# Editing a nanobody against a Staphylococcus aureus esterase/lipase

The starting design was a 120-residue nanobody set against an esterase/lipase from Staphylococcus aureus, with CDR2 supplying most of the contacts.

Target sequence: MAKSLSDEPVYILGSSSGSIVAMHVLKDYPEVVKKIAFHEPPINTFLPDSTYWKDKNDDIVHQILTEGLEKGMKTFGETLNIAPIDAKMMSQPADTEEGRIEQYKRTMFWSKFEIRQYTHSDITLDDFTKYSDKITLLNGTDSRGSFPQDVNFYINKETGIPIVDIPGGHLGYIQKPEGFADVLLNMWG

Starting nanobody, numbered sequentially along the chain: EVQLAESGGGLVEPGGSLRLSCAASGRIFSIGYMGWGRQAPGKQRELVATIFQSGIKDYVDSVKGRFTISRDNAKNTVYLQMNSLKPEDTAVYYCNAEYYDEYNELYNSWGQGTQVTVSS

This is the structural model for those sequences.
Amino acid sequence: MAKSLSDEPVYILGSSSGSIVAMHVLKDYPEVVKKIAFHEPPINTFLPDSTYWKDKNDDIVHQILTEGLEKGMKTFGETLNIAPIDAKMMSQPADTEEGRIEQYKRTMFWSKFEIRQYTHSDITLDDFTKYSDKITLLNGTDSRGSFPQDVNFYINKETGIPIVDIPGGHLGYIQKPEGFADVLLNMWG
Amino acid sequence: EVQLAESGGGLVEPGGSLRLSCAASGRIFSIGYMGWGRQAPGKQRELVATIFQSGIKDYVDSVKGRFTISRDNAKNTVYLQMNSLKPEDTAVYYCNAEYYDEYNELYNSWGQGTQVTVSS
Repeated sequence: MAKSLSDEPVYILGSSSGSIVAMHVLKDYPEVVKKIAFHEPPINTFLPDSTYWKDKNDDIVHQILTEGLEKGMKTFGETLNIAPIDAKMMSQPADTEEGRIEQYKRTMFWSKFEIRQYTHSDITLDDFTKYSDKITLLNGTDSRGSFPQDVNFYINKETGIPIVDIPGGHLGYIQKPEGFADVLLNMWG
Repeated sequence: EVQLAESGGGLVEPGGSLRLSCAASGRIFSIGYMGWGRQAPGKQRELVATIFQSGIKDYVDSVKGRFTISRDNAKNTVYLQMNSLKPEDTAVYYCNAEYYDEYNELYNSWGQGTQVTVSS
């Protein structure tokens, strides 16, 4: 897709599940990537204890299907140690009845289909080390200790690829958009 | 500066067990990971077990299944349960932490070490 718009390589930011898509772009189409950043990726397939985390994700999906979305999302937040600022934003109901219905549908779709990206990607650490000069890892200053941050810590520990702090939590691009953008401009300018 | 206080080392026979503990104190805003490294005589220090804030755990192959790392986040304390100890596990064991201070500066610190000796 990026190649059809320009012959020049592009800058790519992947955030959350979008980081996993960005990882696949780097793996399969490295020539279109000038620089790429992985902001708090929730991927667990290359972790040393990946089977444990796959089982946790399967349990959460099962709980959503059998005990309801609210209960399963609470377990999700506790299991991944989601920061309070992010948990609050994720649980905030829409202002209108129509908005609440759409929010429920989107969250159910996400829980049924998108959580699978965490456990079914074929990405390995070797996919990163080959192009390490293109990669920056991003962690929010307001989401310390969360699972997606620790994934970036693990990548850094194993590969040496640098972590750069960015304002806000897991949803920092919404919470502190000016500061978030400033970091991107400074590191890619 | 963070202080890392190790305890639990000692002399044990092959097949025995020891439990190490390490408490982190000082100006810590948050911990990225804690772990244990060891340095045998004439060898370089190697990190053998790591636990991240979210619970991700990593072990070197030589200790998998015998050593278990755990932590108490409320106390900023990490534990290493060492079972089925072998003479090759003899080393000084050092606590390690990577952490942020209140200004979001990242530090990596090592403790002073505790001796583990496994001999018949």

CDR2 lay across the target's Asp150, Phe153 and Lys157 and reached its loop at Pro48 and Asp49. CDR1 and CDR3 met the target's Arg144, and CDR3 also rested on Phe153.

All structures and changes in binding described here were computed, and none was measured. Each step edited the template, meaning the best design up to that point.

## CDR2 and the target's loops

Step 1 changed glutamine 53 to isoleucine and isoleucine 56 to threonine, and predicted binding improved on the template. Ile53 kept glutamine's contact with the target's Gly145 and its backbone hydrogen bond to Asp150. Ile56 had lain against the target's Leu47, Trp53, Phe147 and Asp150, whereas Thr56 met Pro48 and hydrogen-bonded to Asp49. A small hydroxyl-bearing residue may suit that acidic loop, though neither edit was tested alone. Both were carried forward.

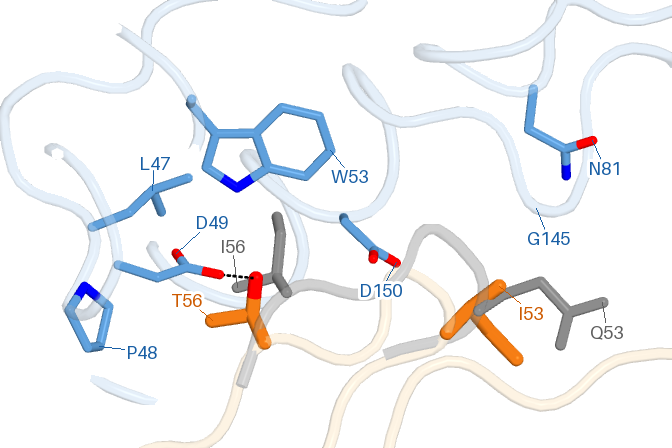
Isoleucine 56 to threonine and glutamine 53 to isoleucine near the target's Pro48, Asp49, Gly145 and Asp150, with old side chains gray, new ones orange and target residues blue. Throughout, dashed lines are the polar contacts of just the one model drawn; the text follows the consensus of the predictions, so the two can differ.

## Around the target's Phe153 and Arg144

Step 2 took tyrosine 33 to asparagine and leucine 106 to valine, and binding was predicted to fall sharply. Both original residues had rested on the target's Phe153, and Tyr33 also on Lys157. The variant could not be placed reliably. Shortening both side chains may have stripped too much cover from the phenyl ring.

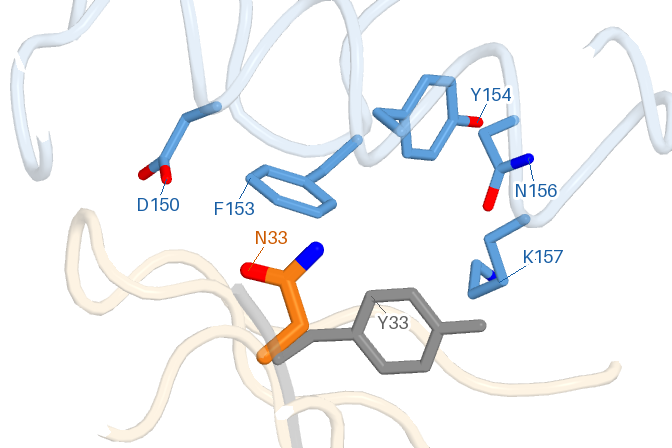
Tyrosine 33 to asparagine, overlaid on the template's pose, near the target's Phe153 and Lys157.

With tyrosine 100 changed to arginine in step 3, the nanobody's modelled hold loosened. Tyr100 had hydrogen-bonded to the target's Arg144 and Asp165 while lying against both and Phe153. Arginine formed a salt bridge with Asp165, but lost the packing and brought positive charge close to Arg144. A neutral aromatic residue apparently served these oppositely charged neighbours better.

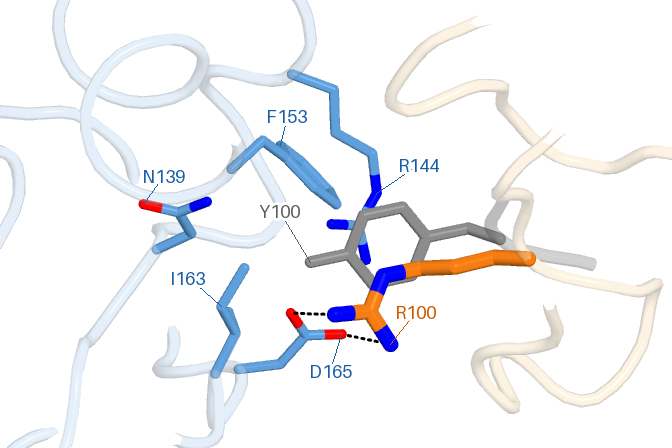
Tyrosine 100 to arginine among the target's Arg144, Phe153 and Asp165.

In step 4, serine 30 to glutamate with phenylalanine 52 to tryptophan appeared to diminish predicted affinity greatly. Ser30 had touched the target's Arg144, and Phe52 had nestled against Phe153, Tyr154 and Lys157. No dependable pose emerged. The larger indole may have crowded the helix, but the glutamate could also have been responsible.

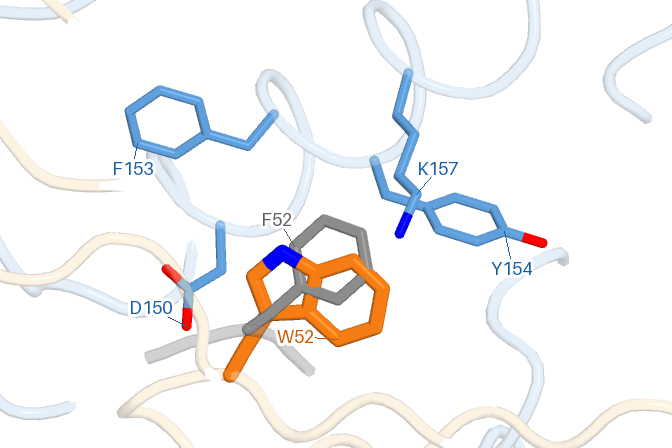
Phenylalanine 52 to tryptophan beside the target's Asp150, Phe153, Tyr154 and Lys157.

The step 5 variant, serine 30 to aspartate and glutamate 98 to tyrosine, was computed to bind about as tightly as the template. Asp30 added a salt bridge to the existing contact with the target's Arg144, while Tyr98 lay against Phe153 as glutamate had. An exposed salt bridge often gains little because water competes for both charges, although the edits might also have offset each other. Neither was kept.

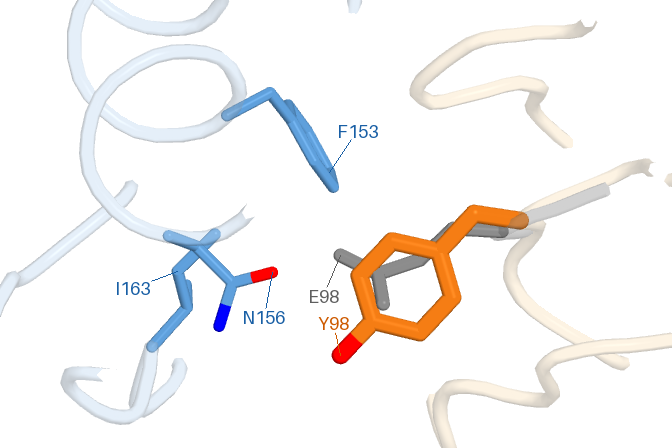
Glutamate 98 to tyrosine near the target's Phe153, Asn156 and Ile163.

## CDR2 along the helix from Asp150 to Glu158

Step 6, isoleucine 53 to serine, gave predicted binding roughly equivalent to the template's. Serine lost the contact with the target's Gly145 but kept the backbone hydrogen bond to Asp150, suggesting that isoleucine's bulk had contributed little overall. The template retained Ile53.

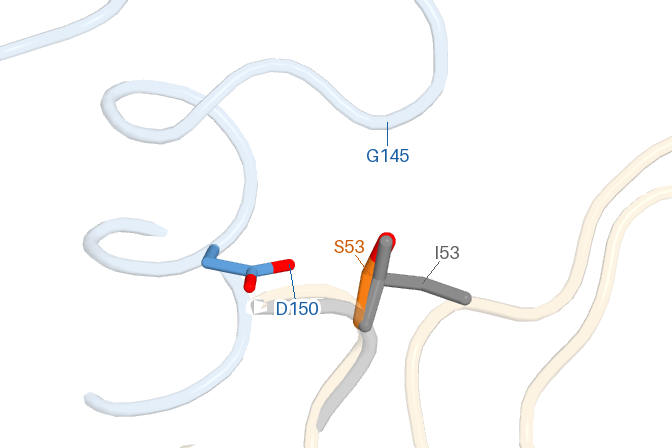
Isoleucine 53 to serine beside the target's Gly145 and Asp150.

When step 7 changed phenylalanine 52 to methionine and aspartate 58 to arginine, computed binding dropped steeply. The pair removed an aromatic ring from the target's Phe153 and Tyr154 and reversed the charge that had paired with its Lys157. Either could have mattered, and the model found no convincing placement from which to judge.

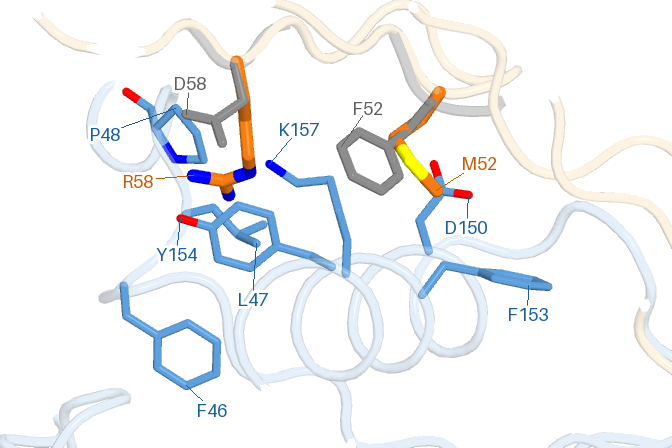
Aspartate 58 to arginine and phenylalanine 52 to methionine, overlaid on the template's pose, near the target's Pro48, Phe153, Tyr154 and Lys157.

With phenylalanine 29 to isoleucine and serine 54 to alanine in step 8, the predicted hold was essentially unchanged. Phe29 had only grazed the target's Arg144, and Ile29 made no lasting contact. Ala54 gave up serine's side-chain hydrogen bond to Asp150 and contact with the target's Trp53, but kept the backbone bond and settled against Phe147 and Asp150. Nearby, the binder's Gly55 gained a backbone bond to Asp150 while Thr56 lost its bond to Asp49. Gains and losses may have balanced, and the template stayed.

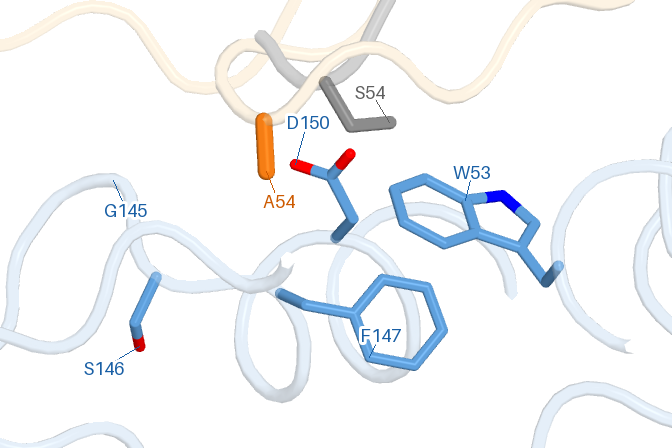
Serine 54 to alanine near the target's Trp53, Phe147 and Asp150.

Step 9, aspartate 58 to arginine alone, seemed to cut modelled affinity severely. Asp58 had formed a salt bridge with the target's Lys157 and touched Pro48 and Tyr154, though it sat near the like charge of Glu158. Arginine paired with Glu158 and hydrogen-bonded to the backbone of Lys157, but the original bridge was gone, and the binder's Leu106 lost contact with Phe153. Pairing with the lysine appeared more valuable than pairing with the glutamate. This edit could by itself account for step 7.

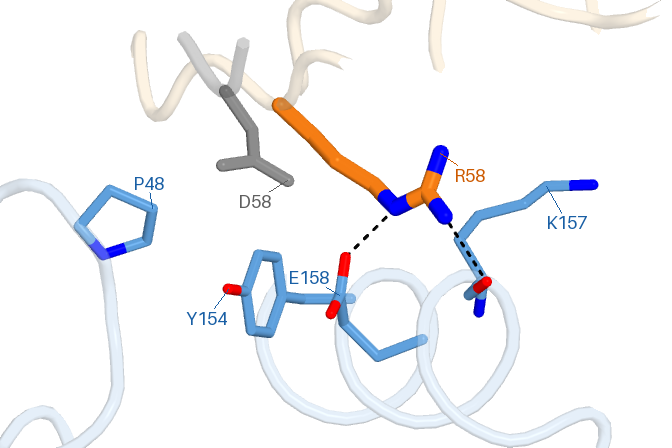
Aspartate 58 to arginine among the target's Pro48, Tyr154, Lys157 and Glu158.

The step 10 variant, isoleucine 53 to valine, was predicted to bind more tightly than the template and replaced it. Valine made the same contact with the target's Gly145 and the same backbone bond to Asp150, so the contacts did not explain the gain. Since serine had only matched isoleucine, smaller size alone was an unlikely reason.

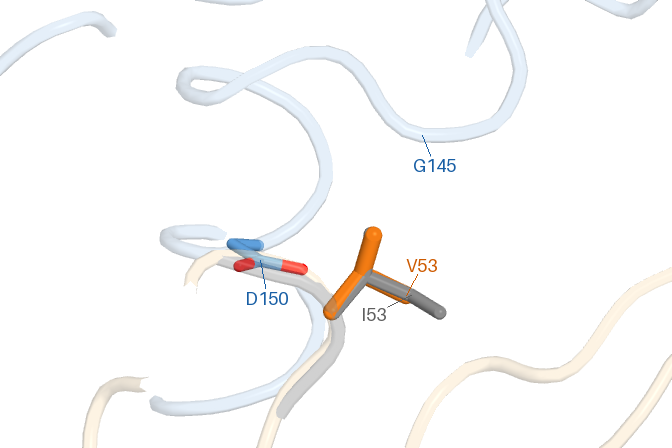
Isoleucine 53 to valine beside the target's Gly145 and Asp150.

## CDR1 and CDR3 beside Phe153

Step 11 combined glycine 32 to valine with asparagine 104 to arginine, and predicted binding was far worse than the template's. Gly32 had just brushed the target's Asp150 and Phe153. Valine pressed against Phe153, while the binder's Tyr33 lost that contact, perhaps through crowding. Asn104 had hydrogen-bonded to the target's Arg144, but arginine found no stable partner, possibly because the like charges repelled. The two effects could not be separated.

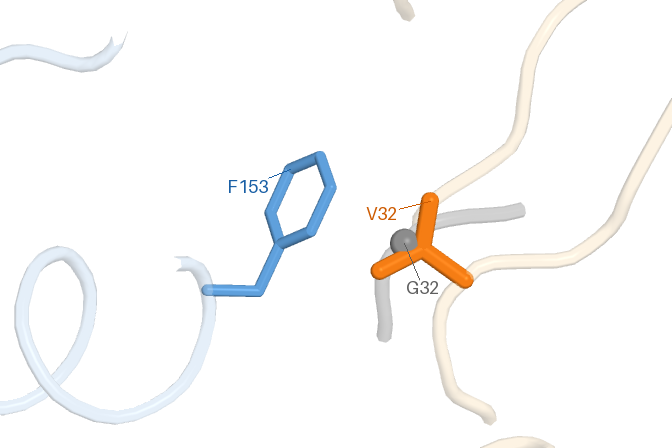
Glycine 32 to valine next to the target's Phe153.

When step 12 changed leucine 106 to glutamine, computed binding went down. Leucine had sat against the target's Phe153, which glutamine scarcely reached, and the binder's Tyr100 lost its hydrogen bond to Asp165. A polar amide was probably a poorer cover for the ring than a branched hydrocarbon.

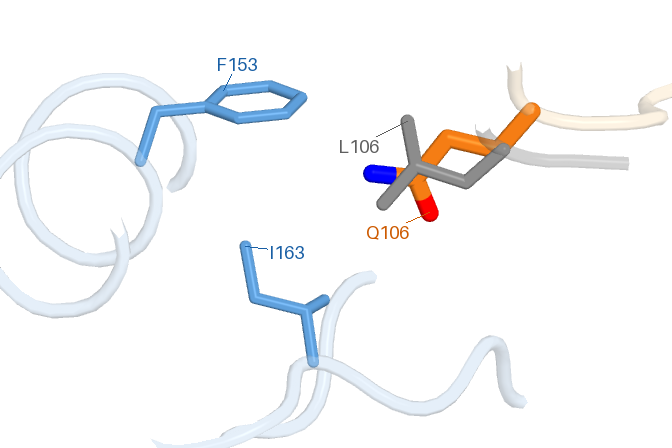
Leucine 106 to glutamine near the target's Phe153 and Ile163.

## The CDR2 turn and the CDR1 edge

With serine 30 to glutamine and threonine 56 to aspartate in step 13, the modelled hold loosened drastically. Ser30 had made only glancing contact with the target's Arg144, while Thr56 had hydrogen-bonded to Asp49. The variant had no trustworthy pose. Repulsion between the new aspartate and Asp49 was a plausible cause, though glutamine's share was unknown.

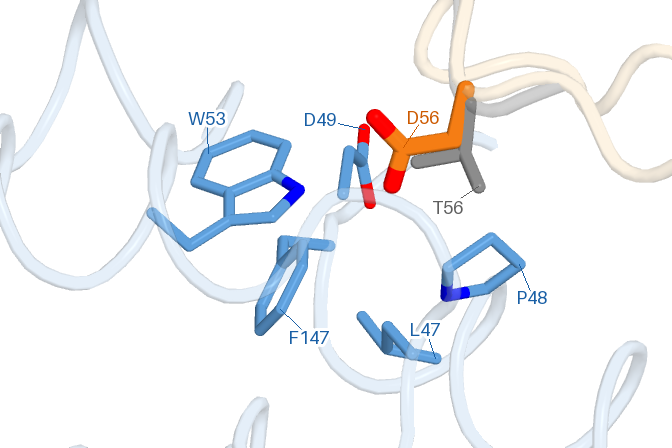
Threonine 56 to aspartate, overlaid on the template's pose, near the target's Pro48, Asp49 and Trp53.

In step 14, phenylalanine 29 to serine with serine 54 to threonine appeared to enhance predicted affinity. Position 29 had no consistent target contact before or after. Thr54 preserved both hydrogen bonds to the target's Asp150 and the contact with its Trp53, and added packing against Phe147 and Asp150. The extra methyl group may have filled space while the hydroxyl stayed engaged, but that edit was not isolated. Both entered the template.

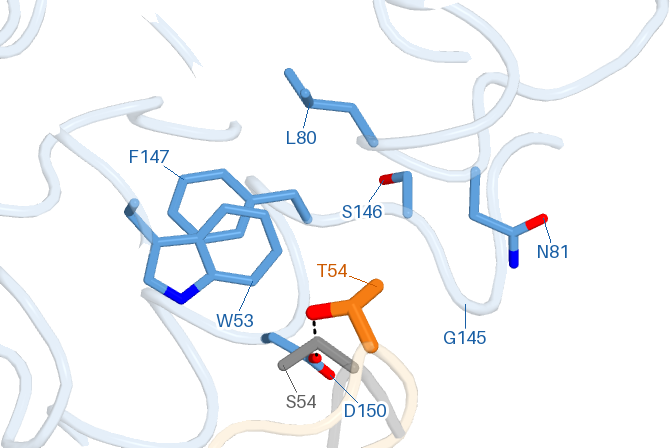
Serine 54 to threonine among the target's Trp53, Phe147 and Asp150.

The step 15 variant, valine 53 to glutamine and threonine 54 to serine, was computed to bind less tightly than the template. Gln53 added a hydrogen bond to the backbone of the target's Gly145. Ser54 kept both bonds to Asp150 but lost threonine's packing on the target's Trp53, Phe147 and Asp150. Close fit may have mattered more than an extra hydrogen bond, and both edits were dropped.

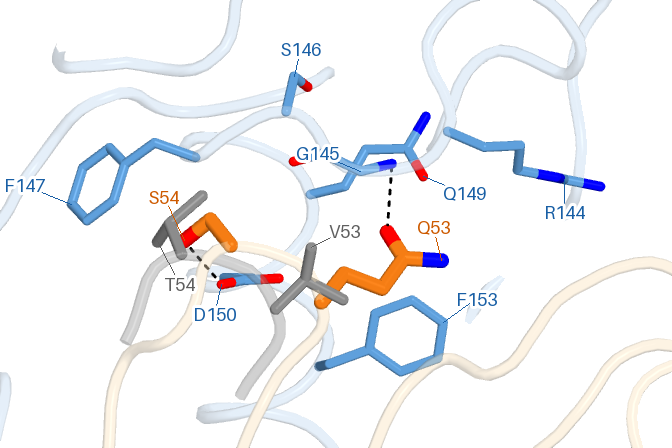
Threonine 54 to serine and valine 53 to glutamine near the target's Gly145, Phe147 and Asp150.

## The resulting interface

The best design came from step 14 and differed from the start at Ser29, Val53, Thr54 and Thr56. It was predicted to bind far better than the starting nanobody, with a confidently modelled interface.

Final sequence: EVQLAESGGGLVEPGGSLRLSCAASGRISSIGYMGWGRQAPGKQRELVATIFVTGTKDYVDSVKGRFTISRDNAKNTVYLQMNSLKPEDTAVYYCNAEYYDEYNELYNSWGQGTQVTVSS

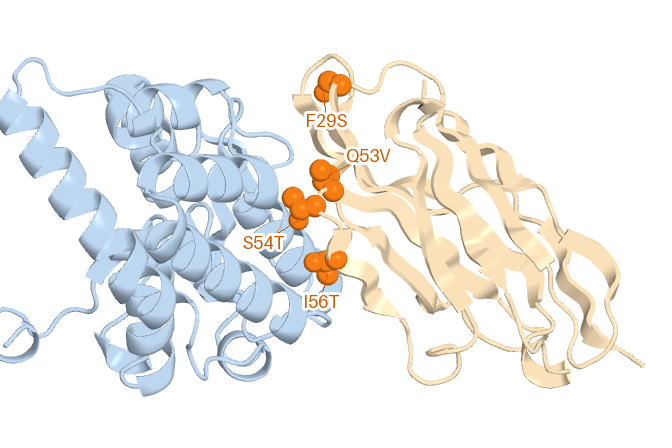
The whole final complex, with the target pale blue, the binder pale orange and side chains that differ from the start as orange spheres.

The predictions favored compact, beta-branched residues in CDR2: valine at 53 beside the target's Gly145, threonine at 54 bonding to Asp150, and threonine at 56 bonding to Asp49. Of these, only valine was tested alone. They also favored aspartate at 58 facing the target's Lys157, tyrosine at 100 between Arg144 and Asp165, and hydrophobic leucine at 106 on Phe153.

The binder's Tyr33 and Phe52 seemed worth keeping against the target's Phe153 and Lys157, as did Gly32 and Asn104, though each was changed only alongside another edit. The clearest things to avoid were arginine at 58 or 100 and glutamine at 106, with aspartate at 56 also suspect. New salt bridges brought no predicted gain, and the model preferred snug packing that preserved the existing polar contacts.